A tyrosine in a surface loop marks the site considered here on large ribosomal subunit protein uL6 of Thermobifida fusca. Beside it lie a short hydrophobic strand and a helix bearing both polar and nonpolar side chains. The binder is a helical miniprotein of 71 residues.

Target sequence: MSRIGRQPISVPKGVEVTIDGKDVKVKGPKGELKHTVPPSITVTLEDGQVKVSRADDRPQTRSLHGLTRSLIANLIEGTSKGYTKTLEISGVGYRVQAKGRNLEFSLGYSHPIVVEPPEGITFRVEKPTLLHVEGIDKQKVGQVAADIRSLRKPDPYKAKGIRYQGERIRRKAGKAGK

Starting binder: QNPELDRAEREAIQVVQRAMRRRSRGESIDEDRRELRALLRRMRRLRAASDDPGDIQHYAELIQMVEYVLQ

Computed backbone of the complex, before any changes:
Amino acid sequence: MSRIGRQPISVPKGVEVTIDGKDVKVKGPKGELKHTVPPSITVTLEDGQVKVSRADDRPQTRSLHGLTRSLIANLIEGTSKGYTKTLEISGVGYRVQAKGRNLEFSLGYSHPIVVEPPEGITFRVEKPTLLHVEGIDKQKVGQVAADIRSLRKPDPYKAKGIRYQGERIRRKAGKAGK
Amino acid sequence: QNPELDRAEREAIQVVQRAMRRRSRGESIDEDRRELRALLRRMRRLRAASDDPGDIQHYAELIQMVEYVLQ
């Protein structure tokens, strides 16, 4: 990171950013999101770029500055490209299938588990062992994906459970998480 | 077949699913947490009293799922 919080955020074609005081609204092809900026942080739009500035160099203000820049970047990306978290299922007999808008999981319990998509989230099943959680709100996509993963967390010593795509199950020194 | 384990599993899945739905809607899950804490105590007791390694492992897996929701 060469310059924290000073590098502008590019606004892609098809995304409209509206700034009214501390209220930032981002509208793109996939939807609309809003964020209210803390008092110590200023957001401006110039030449199709968003700049995030801080009022002072206090540690709390620097933390809010970095967080605000990241959140606004996430709003822009979410409303333009959207966010996807991909989950993989491993284990004999473990699988997922679409059930209308819902997911139905077979995870070794005596009954299947049905998960309903919350507002703004879409599920897509590519294979019985591969599913996608899609939406424009990065935090919501991440939370829903984490909730699904928790239904059967991967065991570092066993090759079964629900994991994020590309998640490495590292060898643990000592005992598995207790 | 262990009827107590089957009942605990159905209850855990039902409450976890309800809590996840409520939480994603921004609703309070305090009631769900209270139910899960009671279920957690019961499952821990049943696990400790069990002689069946399969049941012990199954309770441990349910306990892990419930503990995630409670954190």

All structures and outcomes are computed, and none has been checked by experiment. Each variant makes swaps in the binder and is compared with its parent, the best design so far.

## Glutamate 9

Swapping glutamate 9 to arginine is predicted to be severely damaging. In the parent, this first-helix residue rests against target Tyr109 and Ser110 and hydrogen-bonds to the serine's backbone and side chain. The variant cannot be placed reliably, suggesting that the loop needs a hydrogen-bond acceptor that arginine cannot supply.

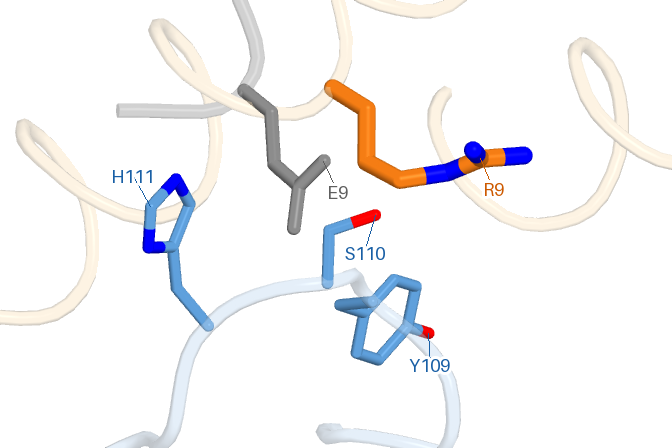
Glutamate 9 to arginine beside target Tyr109, Ser110 and His111, with the old side chain gray, the new one orange and target residues blue. The close-ups each come from a single predicted structure, whose polar contacts are dashed; only those that persist from model to model count as bonds in the text.

## Valine 69

Changing valine 69 to isoleucine scores above the parent and is carried forward. Neither side chain makes steady contact with the target from this third-helix position, so the contacts do not explain the gain.

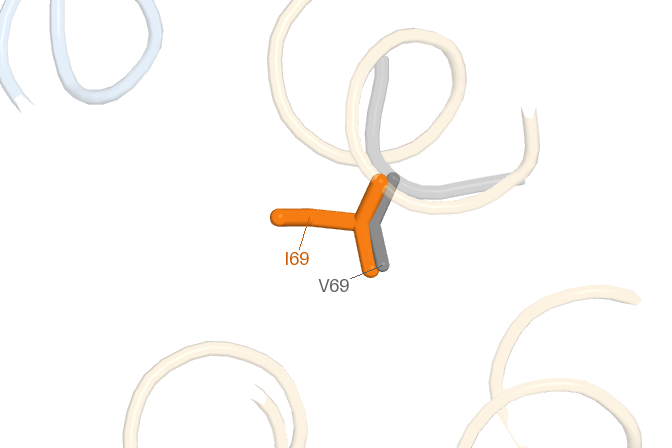
Valine 69 to isoleucine, with no target residue close enough to draw.

## Arginine 21

The calculation disfavors arginine 21 to tryptophan. The first-helix arginine only grazes target Glu116, whereas tryptophan lies against it, and binder Arg25 loses its salt bridge to that glutamate. A bulky neutral ring may suit this acidic spot less well than a flexible cation.

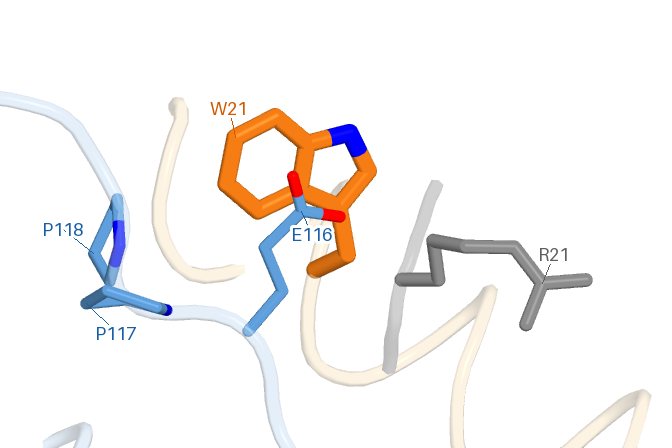
Arginine 21 to tryptophan near target Glu116, Pro117 and Pro118.

## Positions 9, 17 and 57

Together, glutamate 9 to glutamine, glutamine 17 to arginine and glutamine 57 to methionine score far below the parent. There, Glu9 and Gln17 hydrogen-bond to the target backbone at Ser110 and Val114, respectively, while Gln57 brushes target Lys178. The variant has no dependable binding orientation. Losing the charge at position 9 is a plausible cause, but is not isolated.

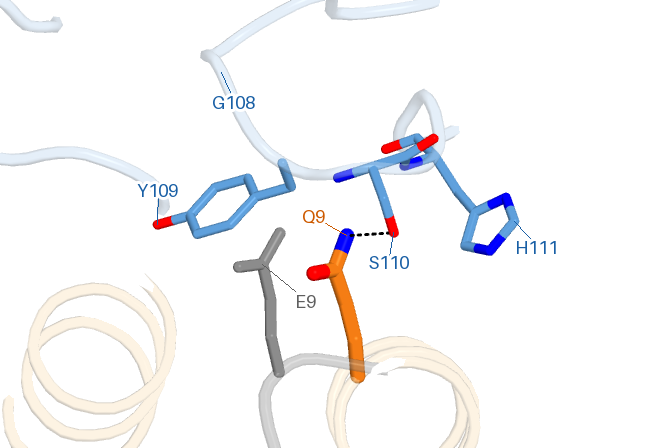
Glutamate 9 to glutamine beside target Tyr109, Ser110 and His111.

## Serine 24

With serine 24 to glycine, the modelled interaction gets stronger, giving a new parent. Serine, late in the first helix, sits against target Pro118, while glycine only skims Pro118 and Glu119. Removing the side chain may let the helix settle more comfortably beside this loop.

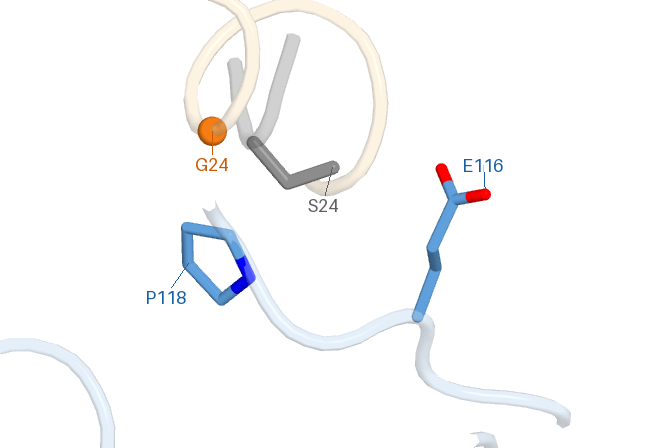
Serine 24 to glycine near target Glu116 and Pro118.

## Positions 13, 60 and 62

Combining isoleucine 13 to leucine, alanine 60 to threonine and leucine 62 to glycine scores about level with the parent, which stays. Leu13 keeps contact with target Tyr109 and Ile113 but not His111, Gly62 scarcely reaches Tyr109, and position 60 has no steady partner. Binder Asp6 gains a hydrogen bond to target Ser110, while Glu9 loses its packing there and Arg25 its salt bridge. Gains and losses may cancel.

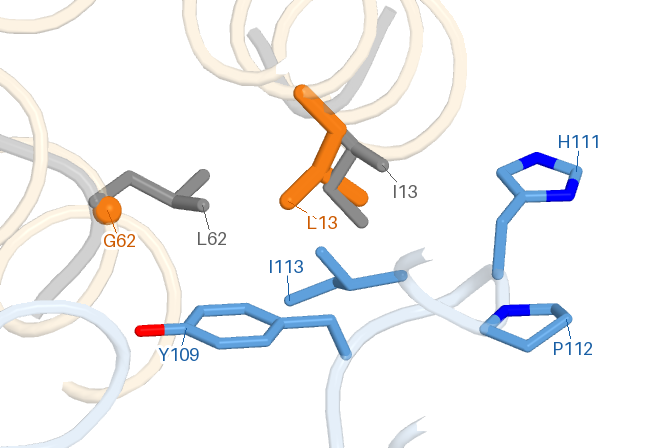
Isoleucine 13 to leucine and leucine 62 to glycine around target Tyr109, His111 and Ile113.

## Glycine 24

Swapping glycine 24 to glutamine weakens the modelled interaction. Glutamine meets target Pro118 and hydrogen-bonds to Asp147, but binder Gln17 stops packing against target Val114. Taken with the serine result, this suggests that space matters more here than added contacts.

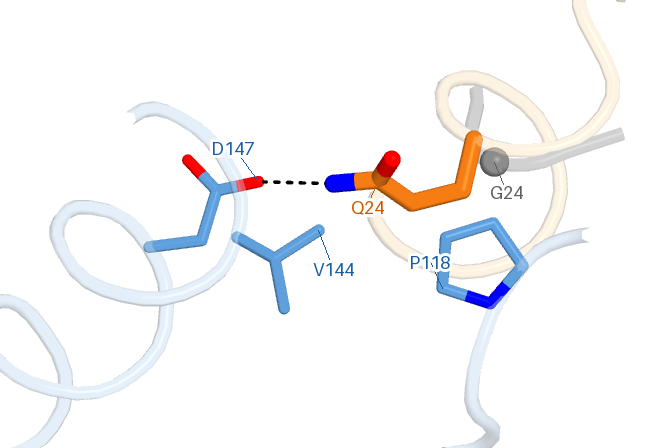
Glycine 24 to glutamine among target Pro118, Val144 and Asp147.

## Methionine 65

Methionine 65 to asparagine is strongly disfavored by the calculation. This third-helix residue trades hydrophobic contact with target Leu151 for a hydrogen bond to Tyr109. Despite new contacts elsewhere, binder Arg25 and Glu61 lose their salt bridges, and Tyr68 its hydrogen bond to target Asp147. A short polar amide probably covers the leucine poorly.

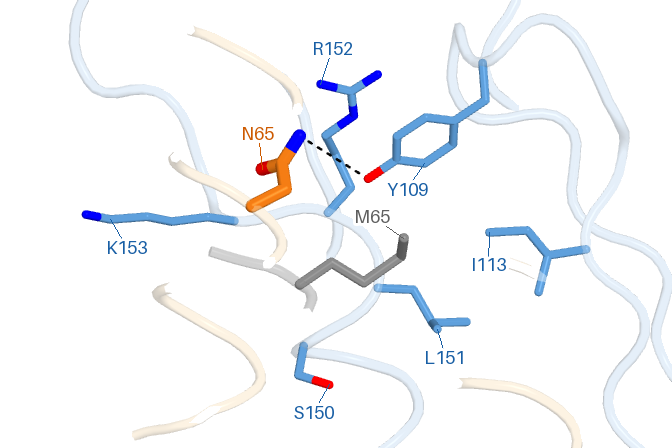
Methionine 65 to asparagine near target Tyr109, Ile113 and Leu151.

## Positions 25, 60 and 65

A variant with arginine 25 to leucine, alanine 60 to glutamate and methionine 65 to phenylalanine scores below the parent. Leu25 forfeits the salt bridge to target Glu116, and Glu60 finds no steady partner. Phe65 reaches target Tyr109 and Ile113 as well as Leu151, while binder Tyr68 leaves target Asp147 and meets Lys153. The rigid ring may displace the third helix, although the swaps' effects cannot be separated.

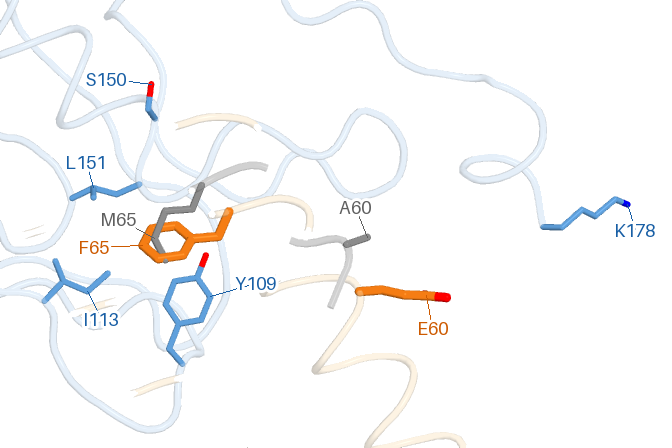
Methionine 65 to phenylalanine and alanine 60 to glutamate, with target Tyr109, Ile113, Leu151 and Lys178.

## Arginine 25

Arginine 25 to valine is predicted to be tolerated, without benefit, and is not kept. The salt bridge from the first helix to target Glu116 disappears. It apparently contributes little, as is common for ion pairs exposed to water.

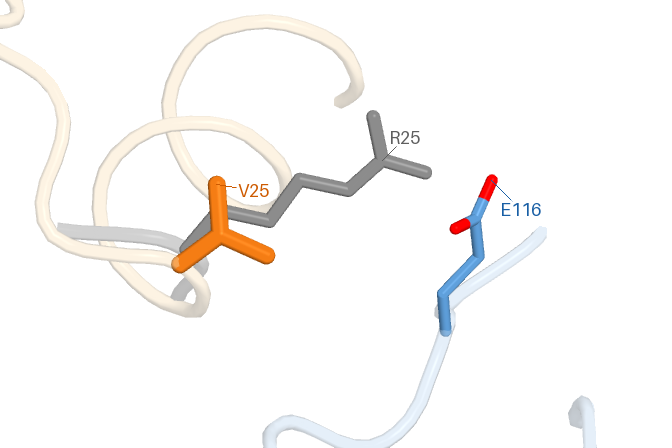
Arginine 25 to valine beside target Glu116.

## Positions 23, 25 and 65

The modelled interaction gets weaker with arginine 23 to asparagine, arginine 25 to leucine and methionine 65 to glutamate. Salt bridges to target Asp147 and Glu116 vanish, along with packing against Leu151. The binder docks differently, with Asn23 against target Pro38 and Leu64, perhaps because the combined swaps no longer complement the original site.

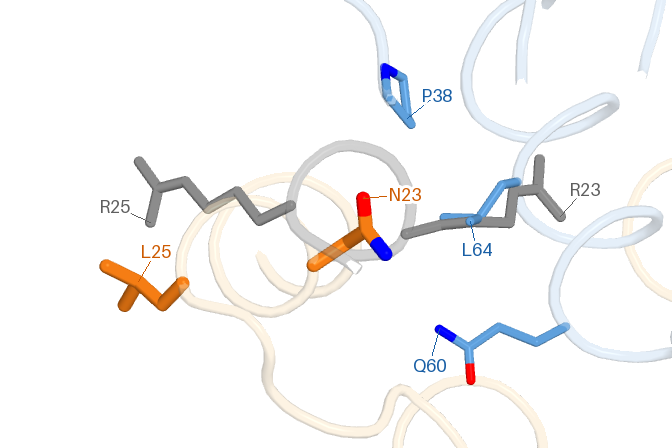
Arginine 23 to asparagine and arginine 25 to leucine near target Pro38, Gln60 and Leu64, with the old binder overlaid on the new pose.

## Glutamate 61

Shortening glutamate 61 to aspartate is predicted to be advantageous, and this variant becomes the parent. The third-helix residue retains its salt bridge to target Arg152 and now also packs against it, suggesting a snugger fit. At target Ser110, binder Gln1 gains a hydrogen bond while Glu9 loses its bond to the side chain.

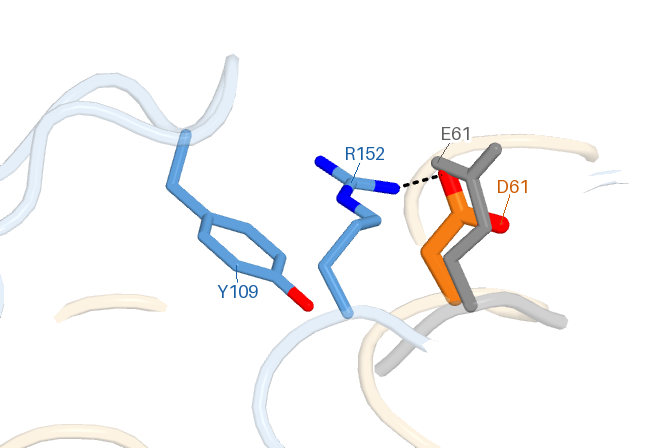
Glutamate 61 to aspartate beside target Tyr109 and Arg152.

## Glutamine 17

Glutamine 17 to glutamate leaves the modelled interaction essentially unchanged, so the parent stands. Contact with target Ile113 lapses, but the packing and backbone hydrogen bond at Val114 persist. Either side chain can accept a bond from the strand, which may explain their equivalence.

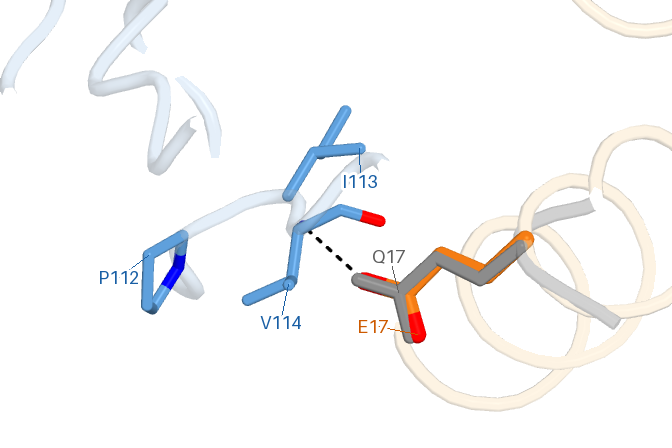
Glutamine 17 to glutamate along target Pro112, Ile113 and Val114.

## Positions 17, 20 and 68

Joining glutamine 17 to glutamate with methionine 20 to valine and tyrosine 68 to asparagine is favored by the calculation, and all are kept. Glu17 still bonds to target Val114, and Val20 touches Asp147 but no longer Val115. Asn68 exchanges the tyrosine's hydrogen bonds to target Gln143 and Asp147 for a bond to the Ser150 backbone, and also rests against Lys153. Binder Met65 gains contact with target Tyr109 as Ile13 loses it. Since Glu17 alone is neutral, the gain probably involves position 20, position 68 or both.

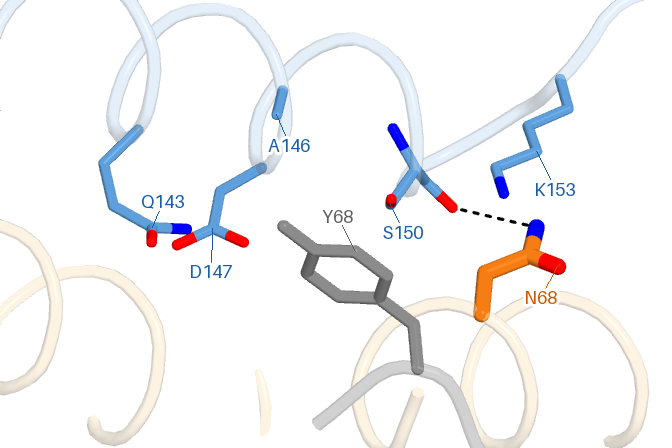
Tyrosine 68 to asparagine near target Gln143, Asp147, Ser150 and Lys153.

## Arginine 47

Arginine 47 to glutamine scores about the same as the parent and is not adopted. This second-helix position has no steady target contact in either form.

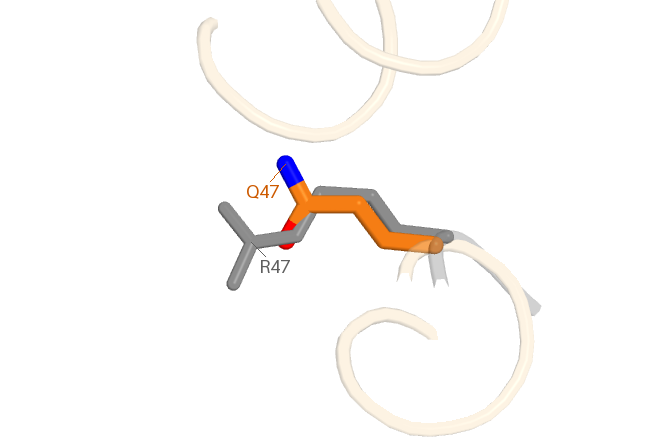
Arginine 47 to glutamine, with no target residue close enough to draw.

## What the predictions favor

The best design carries Glu17, Val20, Gly24, Asp61, Asn68 and Ile69, and scores far above the start, with a confidently predicted interface.

Final binder: QNPELDRAEREAIQVVERAVRRRGRGESIDEDRRELRALLRRMRRLRAASDDPGDIQHYADLIQMVENILQ

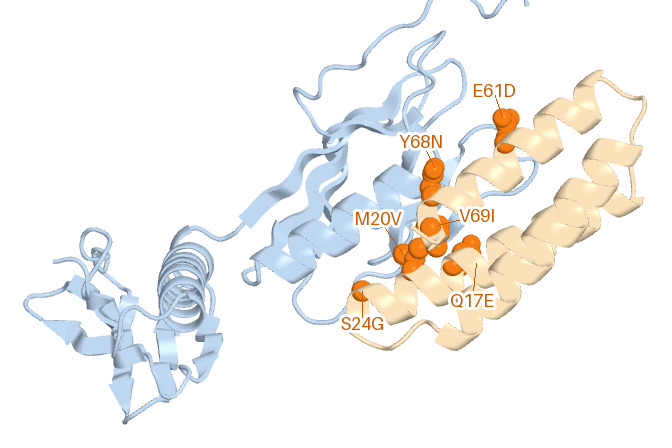
The final complex, with the target pale blue, the binder pale orange and side chains that differ from the start as orange spheres.

The predictions favor a first helix that offers hydrogen-bond acceptors to the target backbone: glutamate at position 9 for Ser110 and His111, and glutamate or glutamine at 17 for Val114. Hydrophobic binder residues 13, 62 and 65 cover target Ile113, Tyr109 and Leu151, with methionine preferred at 65. Complementary charges flank this patch, binder Arg23 pairing with target Asp147 and binder Asp61 with target Arg152. Glycine is favored at 24, isoleucine at 69, and the smaller Val20 and Asn68 in combination, while positions 25 and 47 tolerate losing their charge.

The calculations argue against arginine at 9, tryptophan at 21, glutamine at 24 and a short polar residue at 65, even where such swaps add contacts.